# Fitting a minibinder to a SnoaL-like protein

A tryptophan near the end of the target chain offers its broad ring to two helices of our 94-residue minibinder. The target is a SnoaL-like domain-containing protein from Gammaproteobacteria.

Target sequence: MNTSMLEIIDKQHIQELQNHYSYSIDSGRYDNLDAMFTPNATYNFITGFTDNIEALKQTIREALQPLKTSQHINGNQWAEIEGDFAKAGCYFTVHMHREGLVDGEHFEMGGRYDDELTRTSDGWRFSKRTITILWSDGNRKVRWQDQ

Starting binder: MSLDEERKIFRILKEILLKLARFIVNDLDVDSEEFLRYIREARRLARELGANVSNREFRDIMEEVRKIYRKNGGRLSREELVEYIVKYLFDYPI

Predicted starting complex, target first:
């Protein structure tokens, strides 16, 4: 298998990982994340970070589980492979729907994931993910947990 | 914008939110020019961080945090109130 084919395979696996993350959290399969991150991985955002996969899963569960639907769509995915390390990224949009809110049942955001990854014996895993929110629109109460 | 740059803006926003929390703790007039000025500045900074929040939405956030303060018997610090405001604005680790 030539070098060009190996790189294509790696890029395909990383793209699938990016998409599987989004599909897993939107489908309530939060334990899927255990296989997507290295043990010391960090997830970074403006208000802080976590280096604990169980804390990350709990935060995501609290945000998304009360919704009727959440839908992340990734786009402009890219990856750059250097041996057993990679950098990758994509844009995303997410639509959130919560029934029963008189001021509007929908909220959406657009943003970007910036990723670092490591090839492990079990495949590629995120070692660092950074989320940046670029815009938001709709009824913010959709996200409020104590309604 | 880099994460470091966003965090600098977020620290400035938190200072404004601390001033807003004082209105809850001290039961100050939320229709005052001072309150409205802080709301406008907080909204501008939140927008730079991806949170497009209307005046009505921000006032709803402040009222919800006031209810939490009263439900807790007035025992929350301004810093703890700011944590609730931030959660309502930005809790997106998804």
């Amino acid at each position: 298998m030539n070098t060009s084919m190996l790189e294509i395979i790696d890029k395909q696996h990383i793209q699938e990982l990016q998409n599987h993350y989004s599909y897993s959290i939107d489908s309530g399969r939060y334990d899927n994340l255990d296989a997507m991150f290295t043990p010391n991985a960090t997830y970074n955002f403006i208000t802080g970070f976590t280096d604990n996969i169980e804390a990350l899963k709990q935060t995501i569960r609290e945000a998304l589980q009360p919704l009727k639907t959440s839908q992340h769509i990734n786009g402009n995915q890219w990856a750059e492979i250097e041996g057993d390390f990679a950098k990758a990224g994509c844009y995303f949009t997410v639509h959130m729907h919560r029934e029963g809110l008189v001021d509007g049942e929908h909220f959406e955001m657009g943003g970007r994931y910036d990723d670092e990854l490591t090839r492990t014996s079990d495949g590629w895993r995120f070692s660092k993910r950074t989320i940046t929110i670029l815009w938001s629109d709709g009824n913010r109460k959709v996200r409020w947990q104590d309604q | 914008m880099s994460l470091d740059e966003e965090r600098k803006i977020f620290r400035i926003l938190k200072e404004i939110l601390l001033k807003l929390a004082r209105f809850i703790v001290n039961d100050l007039d939320v229709d005052s020019e001072e309150f409205l000025r802080y709301i406008r500045e907080a909204r501008r900074l939140a927008r730079e961080l991806g949170a497009n929040v209307s005046n009505r939405e921000f006032r709803d956030i402040m009222e919800e945090v006031r209810k939490i303060y009263r439900k807790n018997g007035g025992r929350l610090s301004r810093e703890e109130l700011v944590e609730y405001i931030v959660k309502y604005l930005f809790d997106y680790p998804i």

Every structure and binding change here is predicted by computer, with nothing measured at the bench. Each step makes substitutions in the working design, the best binder so far.

## The helices and the tail

Binder Leu49 rests on target Ile46, and Tyr92, in the binder's tail, on target Ile133. If L49M/Y92L is the only difference, does binding stay the same? No, it is predicted to decrease. Met49 keeps its partner, but Leu92 trades Ile133 for a backbone hydrogen bond to target Arg143, and the binder's first helix loses contacts. Either substitution could be responsible.

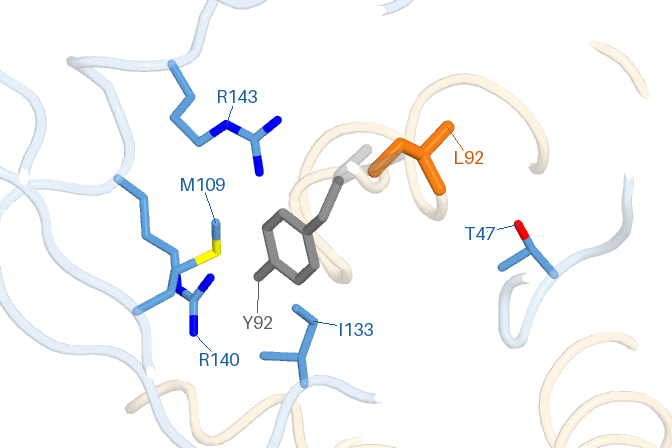
Y92L near target Ile133 and Arg143, with the old side chain gray, the new one orange and target residues blue. Each close-up shows one of several predicted models, with close polar atoms joined by dashes; the text goes by what most predictions agree on, which may be fewer bonds.

Glu64, on the binder's third helix, lies against target Trp144. If we make E64D, do we lose affinity? No, predicted affinity is about the same. The shorter acid leaves the ring for a salt bridge with target Lys141, perhaps an even trade. We keep Glu64.

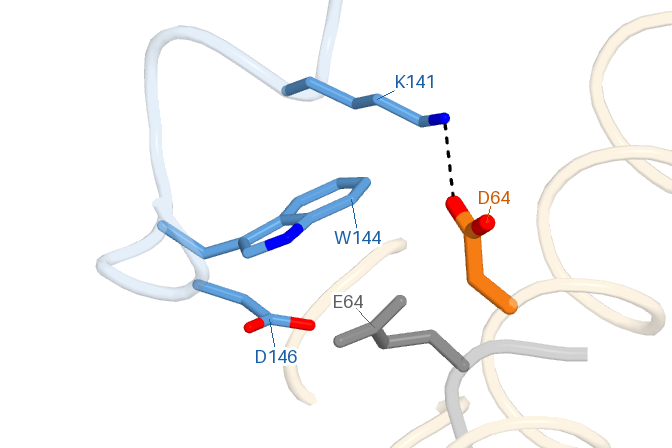
E64D beside target Lys141, Trp144 and Asp146.

Binder Phe10 touches target Thr47, and binder Glu57 touches target Arg140. Does F10A/E57K leave binding intact? No, modelled binding is severely impaired. The binder can no longer be placed reliably, so lost aromatic packing and repulsion from Arg140 are only possibilities.

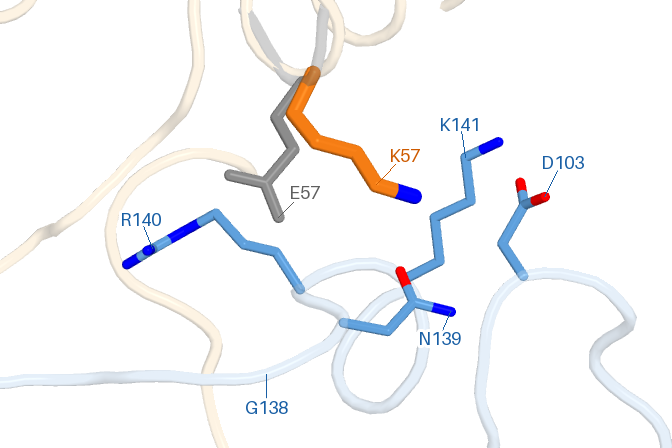
E57K laid onto the earlier pose, near target Arg140 and Lys141.

In the tail, Phe90 meets target Ile46 while Tyr92 meets target Ile133. Is binding diminished in the F90Y/Y92V variant? No, it is predicted to be essentially undiminished. Tyr90 adds target Phe45, while Val92 reaches target Thr59 and bonds through its backbone to target Arg143. These may offset the lost Ile133 contact. Neither substitution is kept.

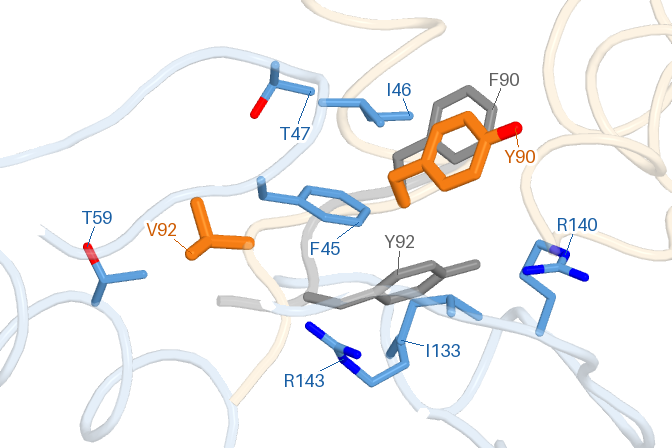
F90Y/Y92V among target Phe45, Ile46, Thr59 and Arg143.

Binder Glu57 and Ile61 lean on target Arg140 and Trp144, respectively. With only E57V/I61E changed, does binding remain the same? No, predicted binding drops sharply. No trustworthy pose emerges to explain it, though a charge may be a poor replacement for isoleucine against the ring. Both pairs that remove Glu57 fare badly, but neither isolates it.

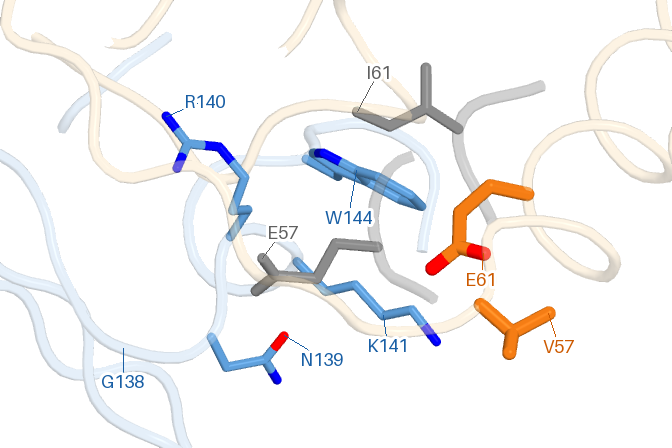
E57V/I61E laid onto the earlier pose, near target Arg140, Lys141 and Trp144.

## Around the target's C-terminal stretch

Binder Arg56 has no steady partner, and Asp91 in the tail only grazes target Arg143 and Gln145. If we make R56K/D91P, do we lose affinity? No, we gain predicted affinity, and both enter the working design. Lys56 merely brushes target Asp103, whereas Pro91 settles against target Arg143, which now also bonds to the backbone of binder Tyr92. Proline may stiffen the tail in a useful shape, although its share of the gain is unknown.

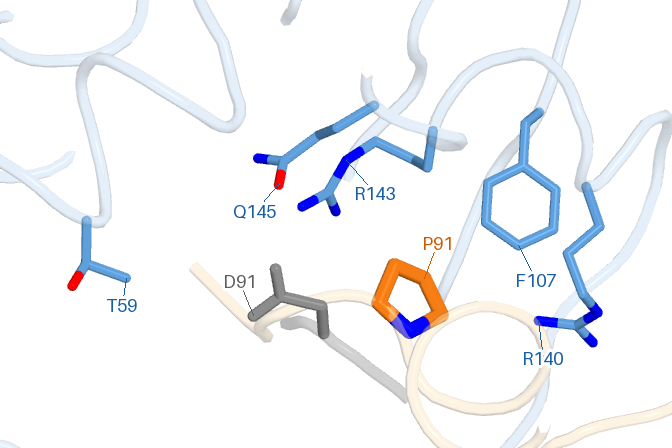
D91P beside target Arg143 and Gln145.

Binder Glu64 still lies on target Trp144. Does E64R leave binding intact? Yes, and it improves modelled binding, so we carry it forward. Arginine keeps the ring contact and reaches target Asp146, forming a salt bridge and a hydrogen bond to its backbone. Binder Tyr88 engages Asp146 too. Since aspartate brings no gain here, length and positive charge together are a plausible explanation.

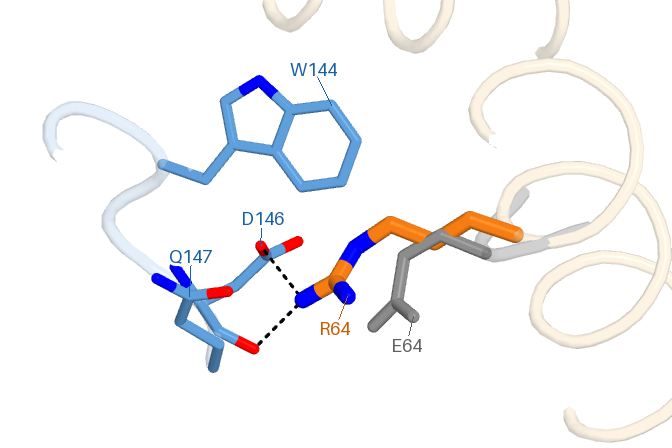
E64R with target Trp144 and Asp146.

## The flanks of the interface

Glu6, on the binder's first helix, touches target Ile46. Is binding diminished in the E6Q variant? No, computed binding holds about level. Glutamine makes the same contact, suggesting that it does not depend on the negative charge. Glu6 stays.

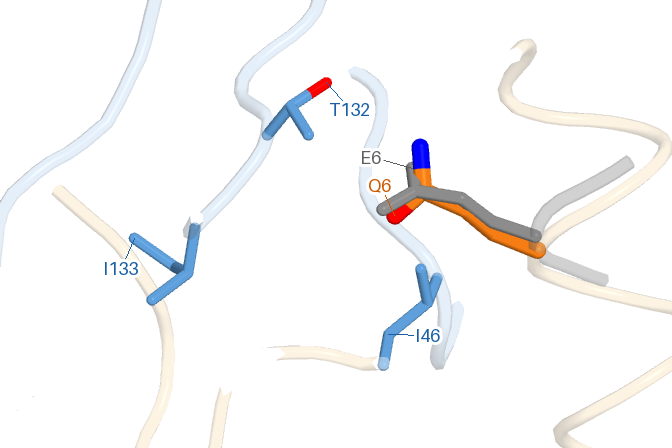
E6Q next to target Ile46.

Next door, binder Arg7 hydrogen-bonds to the backbone of target Phe45. If R7Q is the sole difference, does binding stay the same? No, it is expected to decrease. Glutamine bonds to the backbone of target Ile46 instead, and binder Leu3 loses target Thr130. Arginine's reach may help seat this helix.

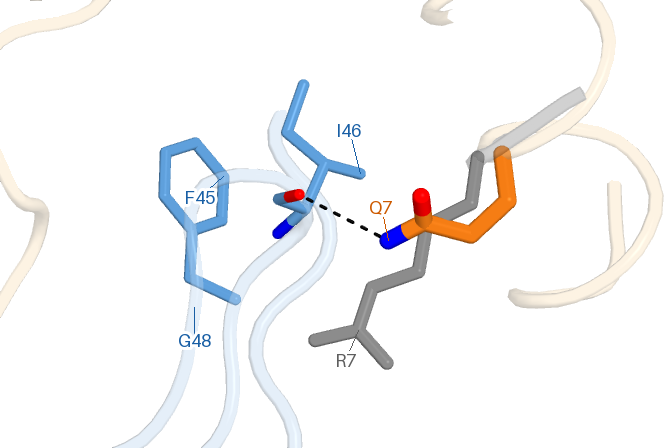
R7Q near target Phe45, Ile46 and Gly48.

The backbone of binder Asn52 bonds to target Ser136 and Arg140, while Tyr88, on the fourth helix, holds target Trp144 and Asp146. If we make N52Q/Y88D, do we lose affinity? Yes, predicted affinity falls. Gln52 only skims its partners, and Asp88 keeps Trp144 but loses Asp146. An acid near an acid may be unfavorable, though the loosened loop could matter as much.

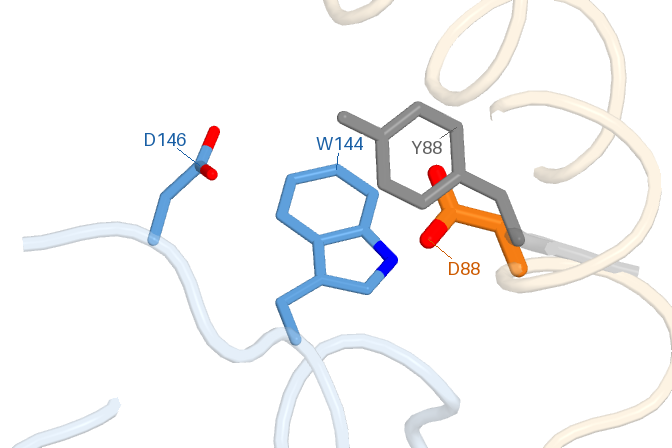
Y88D beside target Trp144 and Asp146.

## The pocket and its rim

Binder Asn52 has those same backbone bonds, and Pro91 rests on target Arg143. Does N52S/P91S leave binding intact? No, it impairs modelled binding. Both serines keep the old partners, and Ser91 even adds contacts, so their own interactions do not explain the loss. Binder Tyr92 and Pro93 lose target Tyr43 and Ile133, respectively, perhaps reflecting a more flexible tail.

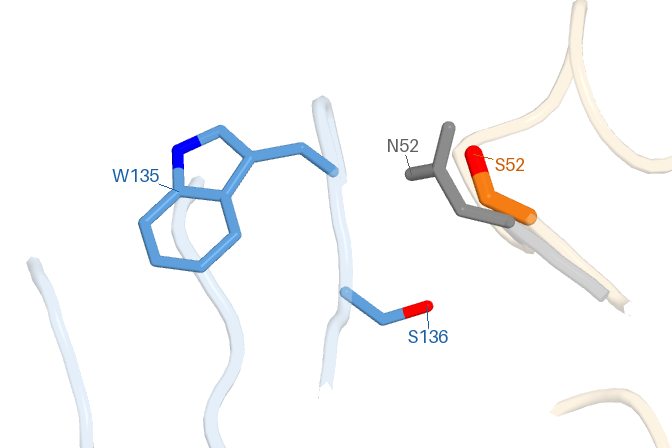
N52S near target Trp135 and Ser136.

Binder Glu6 touches target Ile46, and Pro93 nestles among target Phe45, Ile131 and Ile133. Is binding diminished with E6K/P93T? Yes, predicted binding is diminished. Lys6 keeps its contact and adds target Thr132, but Thr93 loses both isoleucines. A polar residue probably suits this greasy patch less well, though the charge reversal may contribute.

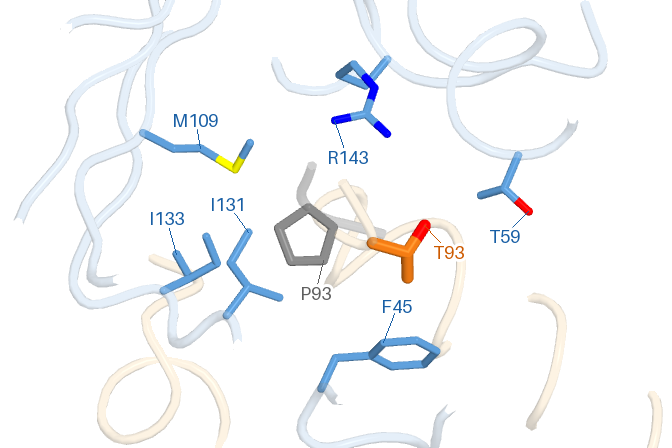
P93T among target Phe45, Ile131 and Ile133.

Gly50, in a binder loop, hydrogen-bonds to target Ser136. The binder's terminal Ile94 touches target Ile25, Ile60 and Leu64, its backbone bonded to target Tyr21, Tyr43 and Tyr113. With G50A/I94F as the only difference, does binding remain the same? No, it is predicted to increase, and the pair joins the working design. Ala50 exchanges Ser136 for packing against target Leu134. Phe94 keeps the tyrosine bonds and lies against target Tyr43, Phe45, Thr59, Ile60 and Ala63. A ring plausibly suits this aromatic pocket, but we cannot divide the credit.

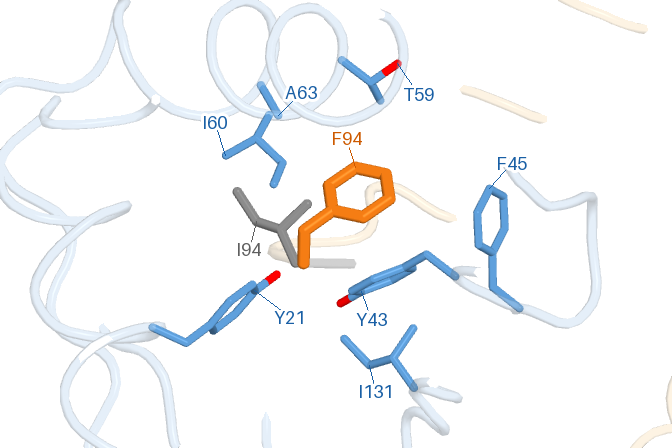
I94F among target Tyr21, Tyr43, Phe45 and Ile60.

Binder Leu3 and Phe10 both cover target Ile46, with Phe10 also on target Thr47. If we make L3I/F10E, do we lose affinity? Yes, computed affinity falls. Ile3 has no stable contact, Glu10 retains only Ile46, and binder Arg7 loses its bond to target Phe45. Thinner hydrophobic cover seems to loosen the helix.

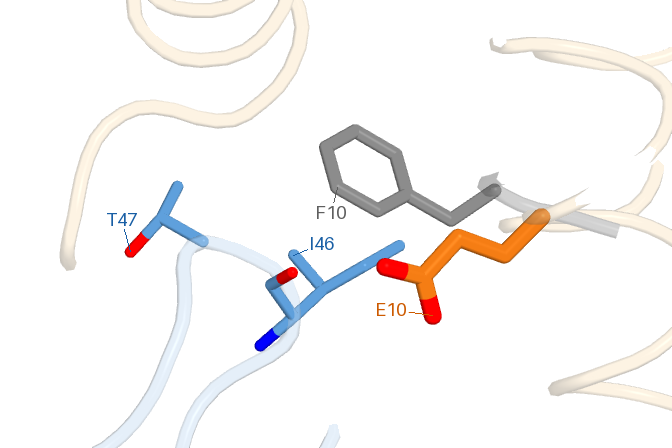
F10E beside target Ile46 and Thr47.

Binder Ile61 now scarcely reaches target Trp144. Binder Tyr92 contacts target Phe45, Thr47, Ile131 and Ile133, and hydrogen-bonds to the backbone of target Ile46. Does I61F/Y92F leave binding intact? No, predicted binding is impaired. Phe61 gains packing against Trp144, but the binder's Phe92 has no hydroxyl for that bond, and binder Asp60 loses its salt bridge to target Lys141. The polar losses may outweigh the added packing.

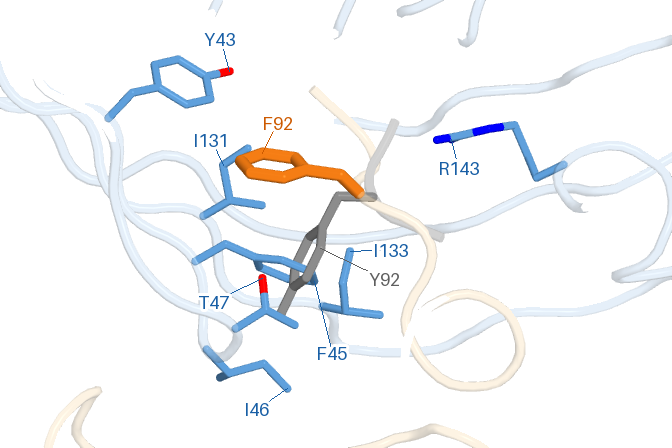
Y92F near target Phe45, Ile46, Thr47 and Ile131.

Binder Pro93 now sits among target Phe92, Val94, Met96, Met109, Ile131 and Ile133, its backbone bonded to target His72. Is binding diminished in the P93Y variant? Yes, modelled binding is greatly diminished. Tyrosine retains only the isoleucines, probably because it is too bulky for the space proline fills.

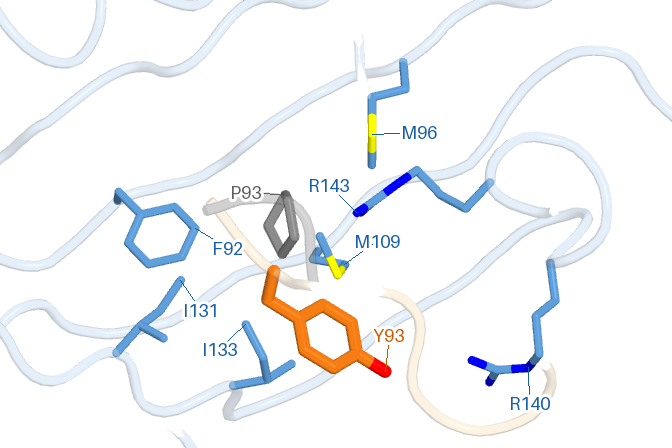
P93Y with target Phe92, Met96, Met109, Ile131 and Ile133.

## What this target wants

The best design carries G50A/R56K/E64R/D91P/I94F and is predicted to bind far better than the start.

Final binder: MSLDEERKIFRILKEILLKLARFIVNDLDVDSEEFLRYIREARRLARELAANVSNKEFRDIMERVRKIYRKNGGRLSREELVEYIVKYLFPYPF

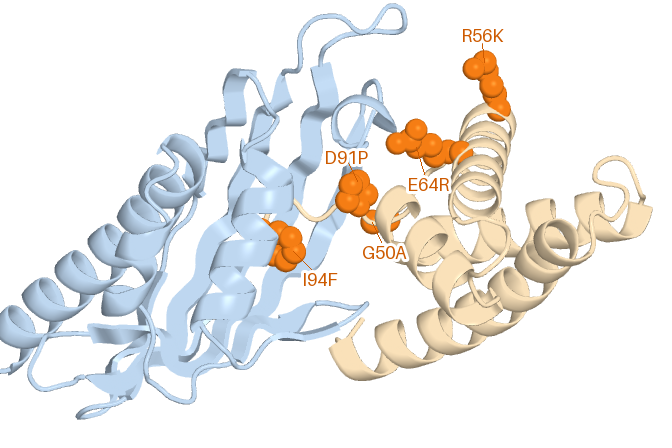
The final complex, with the target pale blue, the binder pale orange and side chains that differ from the start as orange spheres.

The predictions favor a binder tail fitted closely to the pocket: proline at 91, a compact proline at 93, and phenylalanine at 94 with its backbone meeting the target's tyrosines. Tyrosine at 92 supplies packing and a hydrogen bond, although valine is tolerated alongside F90Y in the starting design.

On one flank, they favor hydrophobic Leu3 and Phe10 over target Ile46, with Arg7 reaching the nearby target backbone. On the other, they favor a long, positive side chain at 64 and tyrosine at 88 around target Trp144, with Asp60 paired to target Lys141.

The clearest things to avoid are a bulky ring at binder position 93 and shortening Arg7 to glutamine. Paired substitutions also argue, less directly, against acids at 10, 61 or 88 and against replacing Glu57.